Mutations in a minibinder against a Streptomyces GIY-YIG nuclease family protein

The target is a GIY-YIG nuclease family protein from an unclassified Streptomyces.

Target sequence: MTVSNESRPAAVYRLYDADGALLYIGSAYDPAQRSKKHREKPWWALVARREDEWHPSREAAYVAETEAIKEKMPPGNKISGPGAVAAPAPKPKAAATPLFVLAELDAYFDQLEGEPPAIQFRKLTDLMEAMEKAVHTRRKAIFQELRASGMTYREIGAAVGLSFGRVRQILAEELEPPSDTEESE

Starting binder sequence: MKFEEFFEFLKDRGYSPLEILKSMVALYLILAAEGLSDEEEKEFRRVFMRLARELEEEERRRRRHQ

Predicted complex (target, then binder):
């Protein structure tokens, strides 16, 4: 059980002016306390209302906040510079969003806290490798399902932000040698 | 850059490297369920392993200091 940091609910909070115009989107465990840190912003004087959307974790709230900012681009979230423009095409969601394995993750990291530094690093490396393998296996399975449903390589690539050639390569690599291994590169 | 931005988000809030690593794993798994590009996968590995290495160095230094 991680004491100081939190697998606890967090909110995406939205700040509106008196006319209902959206001024700013943020996220926090305590949106009331966190939103007051914006007091020095020029738009703070316009804030008339805050609405909070609760999510089961900080990570889920961050994802939701990012998507909401990209969609709405409130003036309080704008910065100079390029912004988030190179977003790929929407990704297919062939599988339902899995429930996270938060208890297993918590237990794993609790064990890490008690380990010597070299053991921590080795276990984090093993975790990285296991996660990469699982994600790659799932990606190929999703592409296989999309192909079976009738999507072309080009349509799949557009949906996930890859060239059709890369999609074809991913689907074909595992057909030949299981040798595998973490070749990547 | 989702993972660099998330790293900075947590770092600006003062979380420890181990806490950040755990939260990054949770974010990675959420986003991977929707699908990640090759560039995003490489970004995650780079940020994650950099922080893991910094944690190892920091812990070794702390033990030697004490």
């Amino acid at each position: 059980m991680t004491v100081s940091n939190e697998s606890r609910p967090a909110a995406v909070y939205r700040l509106y002016d008196a006319d209902g115009a959206l001024l700013y989107i943020g996220s926090a465990y305590d949106p009331a306390q966190r939103s007051k840190k914006h007091r020095e912003k020029p738009w703070w004087a316009l804030v008339a209302r805050r609405e909070d959307e609760w999510h089961p974790s900080r990570e889920a709230a961050y994802v939701a906040e990012t998507e909401a900012i990209k969609e709405k681009m409130p003036p309080g979230n704008k910065i100079s510079g390029p912004g988030a423009v190179a977003a790929p095409a929407p990704k297919p969601k062939a599988a339902a969003t899995p429930l996270f394995v938060l208890a297993e993750l918590d237990a794993y990291f609790d064990q890490l806290e008690g380990e010597p530094p070299a053991i921590q690093f080795r276990k984090l490396t093993d975790l990285m490798e296991a996660m990469e393998k699982a994600v790659h296996t799932r990606r190929k399975a999703i592409f296989q399902e999309l192909r079976a449903s009738g999507m072309t390589y080009r349509e799949i690539g557009a949906a996930v932000g890859l060239s059709f050639g890369r999609v074809r390569q991913i689907l074909a690599e595992e057909l030949e040698p299981p040798s595998d291994t973490e070749e990547s590169e | 850059m989702k993972f660099e931005e998330f790293f900075e988000f947590l770092k600006d809030r003062g979380y420890s490297p181990l806490e950040i690593l755990k939260s990054m794993v949770a974010l990675y798994l959420i986003l991977a369920a929707e699908g990640l590009s090759d560039e995003e996968e490489k970004e995650f590995r780079r940020v994650f392993m950099r922080l893991a290495r910094e944690l190892e160095e920091e812990e070794r230094r702390r033990r030697r200091h004490q």

All structures, and all judgments of whether binding rises, falls or holds, are computed rather than measured.

Design 1 makes Lys2Gln and Met49Asn in the starting binder, which serves as the reference until a better design replaces it. Lys2 has no steady target contact, while Met49, in helix 3, rests against the target's Phe121, Thr125 and Met128. Predicted affinity decreases sharply. No reliable bound structure emerges, plausibly because the short, polar asparagine cannot cover that largely hydrophobic patch.

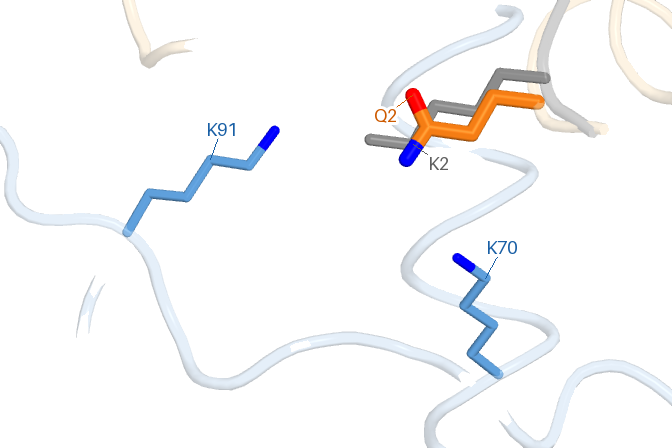
Lys2Gln with target Lys70 and Lys91, showing the old side chain in gray, the new in orange and target residues in blue. Here and below, any dashes link polar atoms that lie close in one sampled model; the text goes by what most predictions agree on, which may be fewer bonds.

Design 2 makes Arg45Thr and Leu55Ile. Arg45 lies against target Met128 and forms a salt bridge with Glu132, while Leu55 only grazes target Gln120 and Leu124. The computed call is that binding is far down. The binder cannot be placed with confidence, and losing arginine's reach and charge seems the likelier cause.

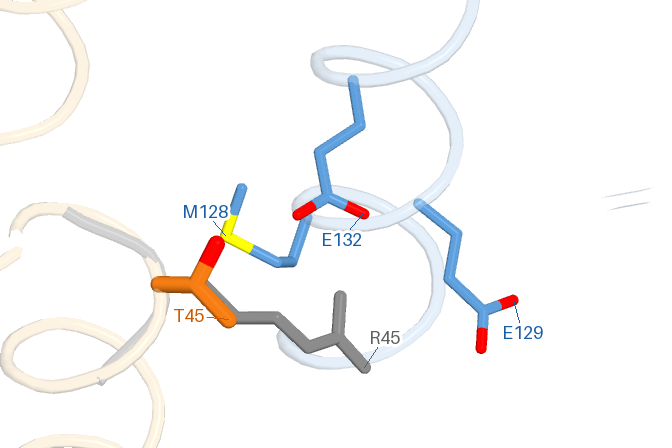
Arg45Thr with target Met128, Glu129 and Glu132.

Design 3 makes Ala33Glu in helix 2 and Leu36Ile in the following loop. The old residues lightly touch target Arg138 and Arg139, respectively. The pair produces tighter predicted binding and becomes the reference. The binder shifts, Glu33 forms a salt bridge with Arg138, and Ile36 makes a backbone hydrogen bond to Arg139. An acid probably suits this basic patch, though neither mutation is tested alone.

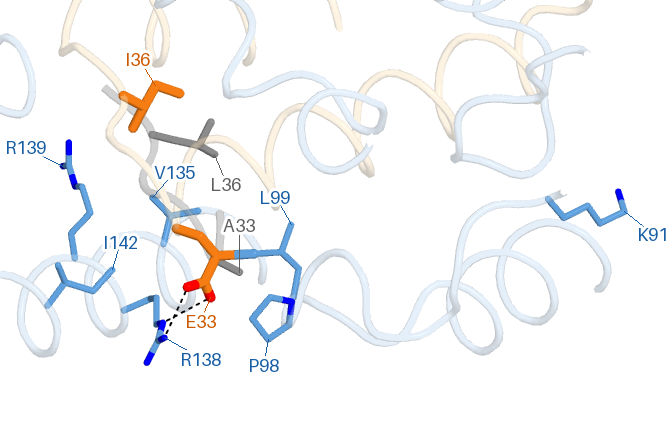
Ala33Glu and Leu36Ile with target Val135, Arg138, Arg139 and Ile142.

Design 4 makes Glu33Arg and Phe44Val. Glu33 pairs with target Arg138, and Phe44, in helix 3, sits against target Met128 and Met131. Put simply, this binder is expected to stick far less tightly. It finds no dependable placement. Arginine probably repels Arg138, and the smaller valine may leave a gap beside the methionines.

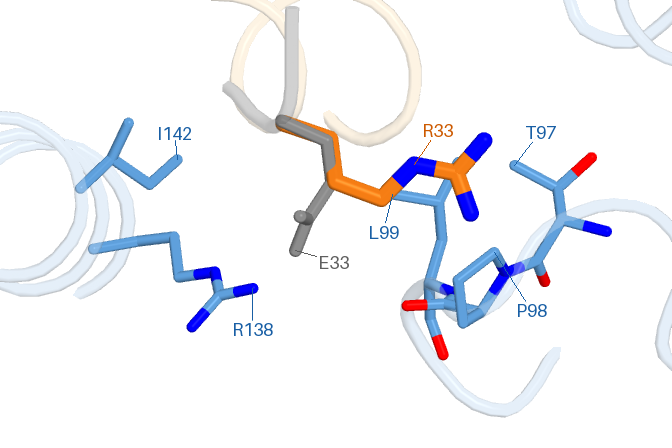
Glu33Arg with target Leu99, Arg138 and Ile142.

Design 5 makes Ser23Arg and Ala26Val in helix 2. Ser23 has no regular partner, and Ala26 brushes target Leu102 and Leu105. With these mutations, modelled binding roughly holds, and the reference stays. Arg23 just reaches target Tyr62 and Thr66, Val26 settles against Tyr62 and Leu102, and binder Leu18 picks up target Leu112. The added contacts bring no evident benefit.

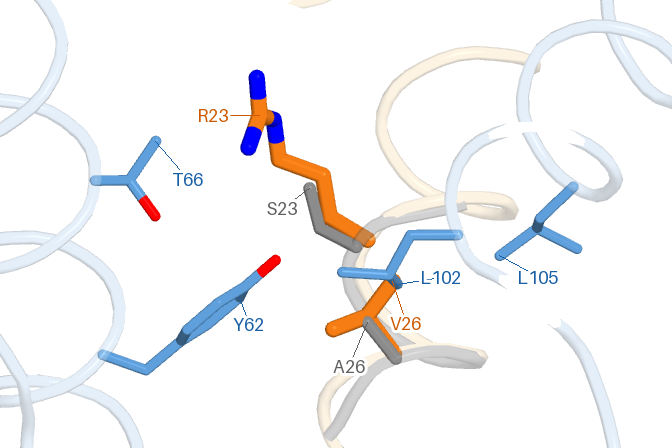
Ala26Val and Ser23Arg with target Tyr62, Thr66, Leu102 and Leu105.

Design 6 makes Leu18Arg in helix 2 and Glu41Ile in helix 3. Leu18 lies against target Phe109 and Glu113, and Glu41 forms a salt bridge with target Arg139. Predicted affinity increases, and both mutations enter the reference. Arg18 forms a salt bridge with Glu113, and Ile41 packs against target Glu132 and Val135, although binder Leu21, Lys22 and Val25 lose some packing. The gain may come from the new charge pair, from replacing an acid near Glu132 with a hydrophobic residue, or both.

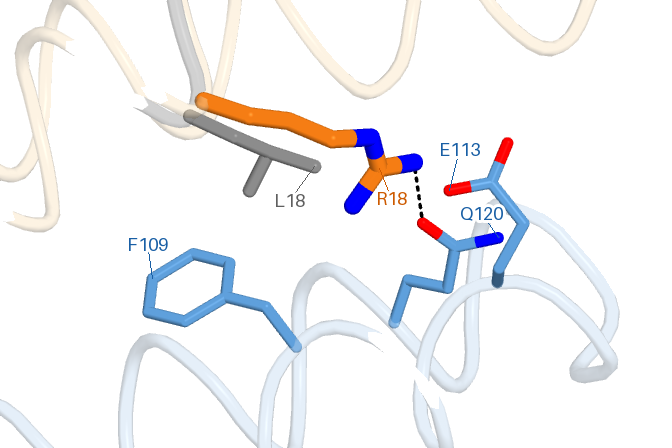
Leu18Arg with target Phe109, Glu113 and Gln120.

Design 7 makes Arg18Lys and Asp38Asn. Arg18 pairs with target Glu113, while Asp38, at the start of helix 3, forms salt bridges with target Arg139 and Arg166. The prediction here is that binding is steeply down. Lys18 keeps the Glu113 bridge and touches target Phe109, but Asn38 manages only a hydrogen bond to Arg139. Binder Phe6 and Glu34 also lose some packing. The missing charge at position 38 is the likelier explanation.

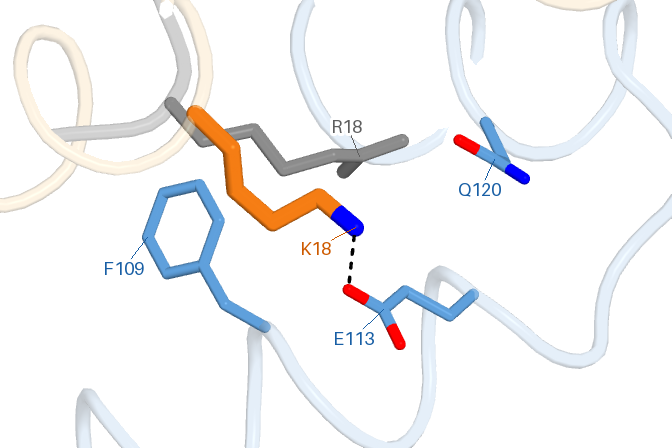
Arg18Lys with target Phe109, Glu113 and Gln120.

Design 8 makes Tyr28Asn and Arg53His. Tyr28, in helix 2, covers target Met131 and Val135, and Arg53, in helix 3, leans on target Phe121. What these produce is weaker predicted binding. His53 keeps Phe121, but Asn28 no longer reaches Val135. The binder shifts, gaining contacts through Ala32 and Phe44 and losing some in helix 1. The large tyrosine ring probably fills this hydrophobic surface better.

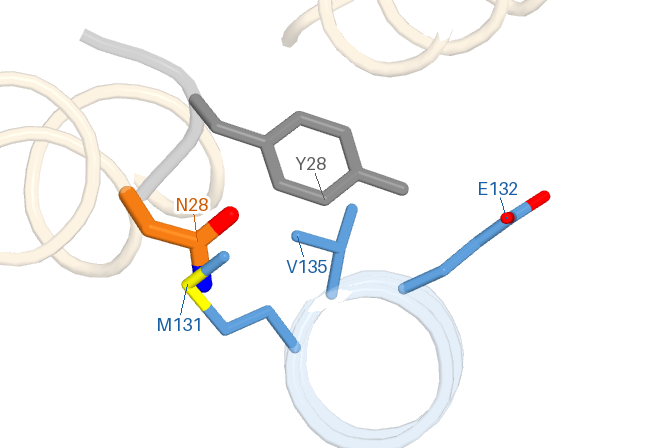
Tyr28Asn with target Met131, Glu132 and Val135.

Design 9 makes Phe6Ile in helix 1 and Val25Leu in helix 2. Phe6 contacts target Glu59, Tyr62 and Val63, and Val25 contacts target Leu105 and Met131. In short, the binder is predicted to stick about as before, so neither is kept. Ile6 loses Val63, while Leu25 adds target Phe109. The binder's N-terminus gains contacts as the end of helix 2 loses others, so the effects may cancel.

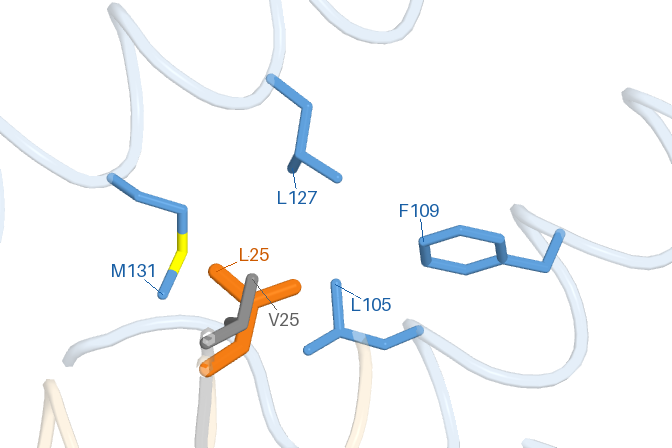
Val25Leu with target Leu105, Phe109, Leu127 and Met131.

Design 10 makes Leu29Lys and Arg63His. Leu29 skims target Val101, while Arg63, late in helix 3, touches target Pro117 and hydrogen bonds to the backbone of Glu113 and Glu115. For this pair, computed binding worsens. Lys29 gains a hydrogen bond to the backbone of target Phe100, but His63 makes no lasting contact, and binder Arg18 loses its salt bridge. Histidine is probably too short to reach arginine's partners.

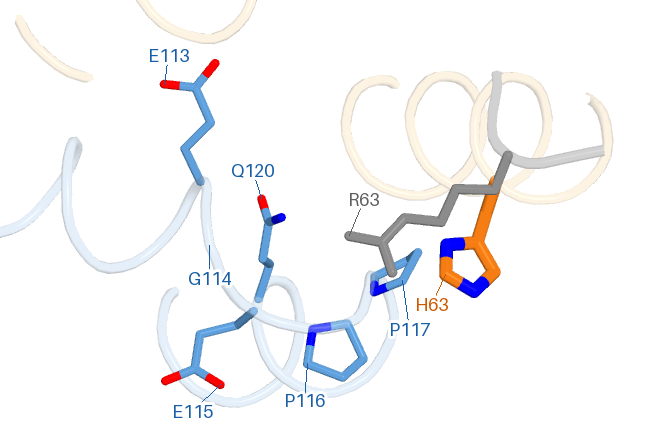
Arg63His with target Glu113, Glu115 and Pro117.

Design 11 makes Ser37Ala and Glu59Asp. Ser37, in the loop, grazes target Arg139, Val160 and Leu162, and the binder's Glu59 rests on target Pro117. Predicted affinity about matches the reference, which stays. Ala37 remains in light contact, and Asp59 keeps Pro117 while hydrogen bonding to target Gln120. That bond may offset losses elsewhere, including the binder's Arg18 salt bridge.

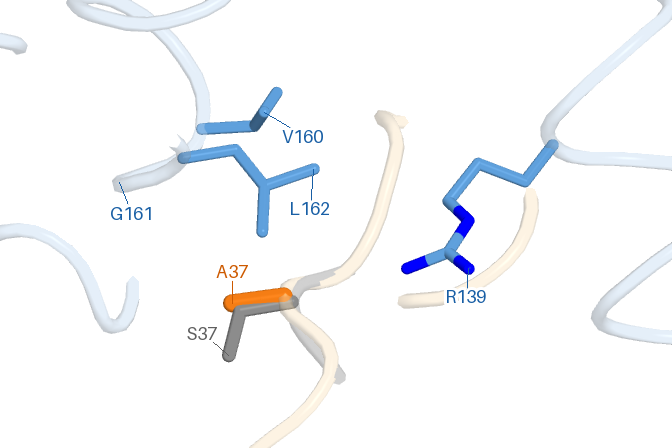
Ser37Ala with target Arg139, Val160, Gly161 and Leu162.

Design 12 makes Val25Thr and Ile41Glu. Val25 sits against target Leu105 and Met131, and Ile41 against target Glu132 and Val135. The computed verdict is that binding is far down, with no convincing bound arrangement. Threonine brings a hydroxyl to a hydrophobic contact, and glutamate may repel Glu132. Earlier designs dock with Glu41, which suggests that Thr25 contributes to the loss.

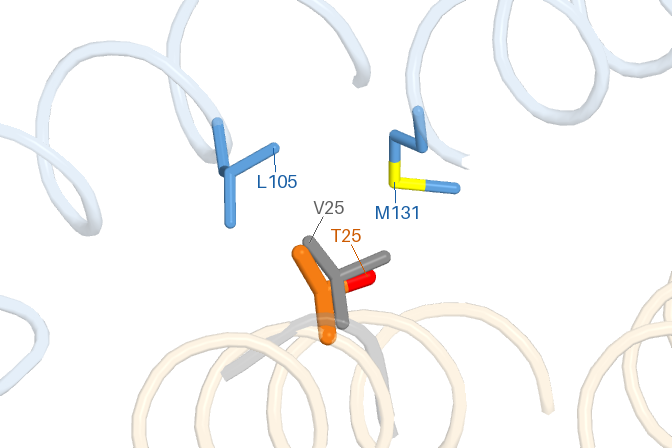
Val25Thr with target Leu105 and Met131.

Design 13 makes Glu5Gln and Ala52Tyr. Glu5, in helix 1, lies near the like charge of target Glu59, and Ala52, in helix 3, nestles against target Phe121 and Leu124. Together they produce much weaker predicted binding. The complex is too uncertain to give contacts. Tyrosine probably cannot fit where alanine sits, outweighing any relief of charge repulsion.

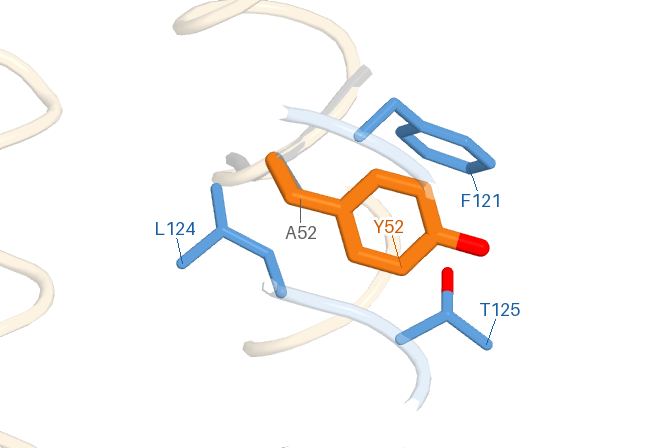
Ala52Tyr with target Phe121, Leu124 and Thr125.

Design 14 makes Ala26Gln and Glu39Val. Ala26 lightly touches target Tyr62 and Leu102, and Glu39, in helix 3, has no steady partner. Simply put, the binder is expected to stick less tightly. Gln26 hydrogen bonds to Tyr62 and meets target Leu105, while Val39 stays unengaged. Binder Lys22 and Phe44 gain contacts, but Lys2, Arg18 and Ala32 lose some. These mixed changes do not clearly explain the decline.

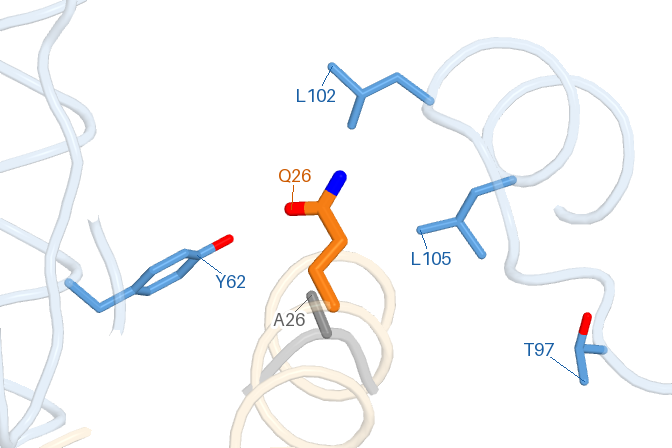
Ala26Gln with target Tyr62, Leu102 and Leu105.

Design 15 makes Ala32Gly and Phe48Trp. Ala32 touches target Val135, and Phe48, midway along helix 3, lies across target Leu124, Met128 and Met131. Here modelled binding holds about level, and the reference is unchanged. Gly32 gives up Val135. Trp48 keeps the methionines, reaches target Leu127 and hydrogen bonds to the Leu124 backbone. The site appears to accept a larger ring, though glycine could mask a benefit.

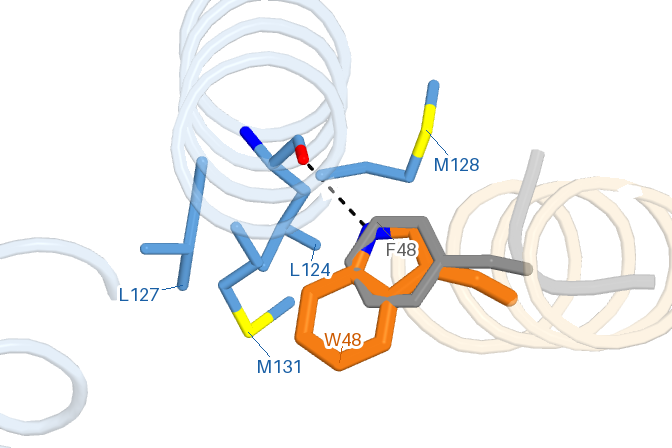
Phe48Trp with target Leu124, Leu127, Met128 and Met131.

Design 16 makes Lys22Tyr and Ala52Val. Lys22, in helix 2, forms a salt bridge with target Asp106 and leans on Phe109, while Ala52 faces target Phe121 and Leu124. Predicted affinity decreases greatly. Tyr22 packs against target Leu105, Asp106 and Phe109 without a salt bridge. Val52 keeps alanine's partners, but binder Arg53 loses Phe121. Lost charge pairing and crowding at position 52 are both plausible causes.

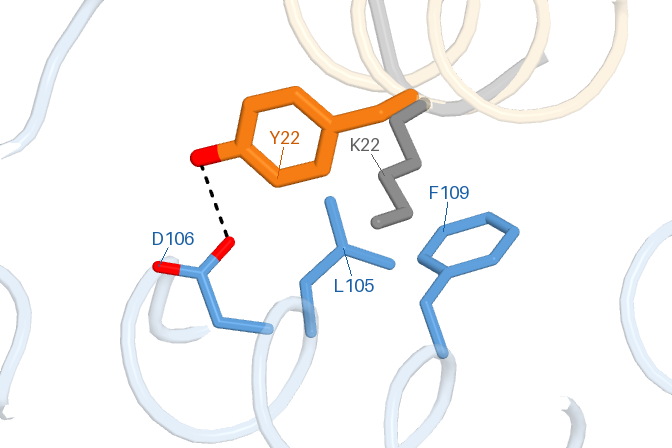
Lys22Tyr with target Leu105, Asp106 and Phe109.

Design 17 makes Tyr15Met and Asp38Ala. Tyr15, in the first loop, brushes target Lys70, and Asp38 bridges target Arg139 and Arg166. The predicted call is that binding is sharply down. Neither new residue holds a steady contact, binder Ile36 loses its hydrogen bond, and Ile41 leaves target Val135. Together with design 7, this points to a need for negative charge at position 38.

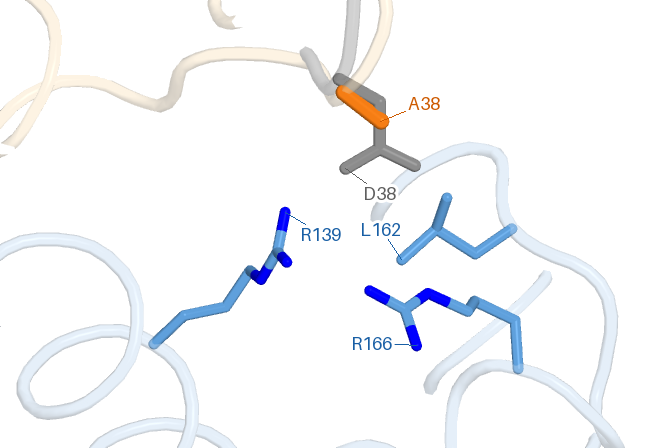
Asp38Ala with target Arg139, Leu162 and Arg166.

The best overall is design 6, which carries Leu18Arg, Ala33Glu, Leu36Ile and Glu41Ile. It is predicted to bind better than the starting binder, with a confidently modelled interface.

Final binder sequence: MKFEEFFEFLKDRGYSPREILKSMVALYLILAEEGISDEEIKEFRRVFMRLARELEEEERRRRRHQ

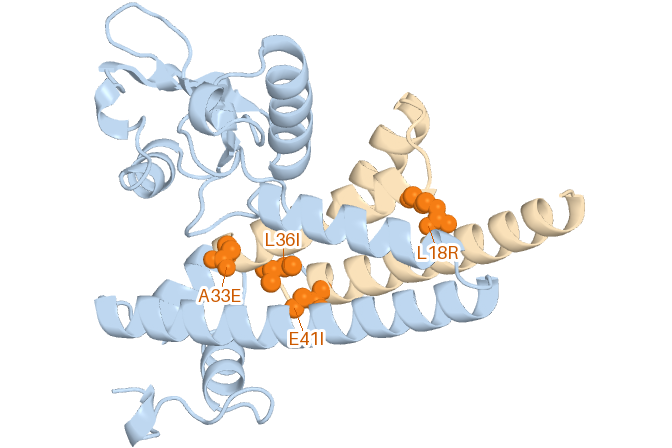
The final complex, with the target in pale blue, the binder in pale orange and side chains that differ from the start as orange spheres.

The predictions favor a hydrophobic binder face over the target's Leu105, Phe109, Phe121, Leu124, Met128, Met131 and Val135. Because mutations come in pairs, each positional preference is an inference. On the binder, that face calls for valine or leucine at 25, aromatic rings at 28, 44 and 48, nonpolar side chains at 41 and 49, and a small alanine at 52.

Around it, the predictions favor complementary charges: binder Asp38 facing target Arg139 and Arg166, Glu33 facing target Arg138, Lys22 facing target Asp106, and Arg45 facing target Glu132. Binder Arg18 suits target Glu113, though that bridge appears less essential, and a long arginine at 63 reaches the nearby target backbone. The changes to avoid are removing the charge at 22, 38 or 45, reversing it at 33, putting small polar residues at 25, 28 or 49, and adding bulk at 52.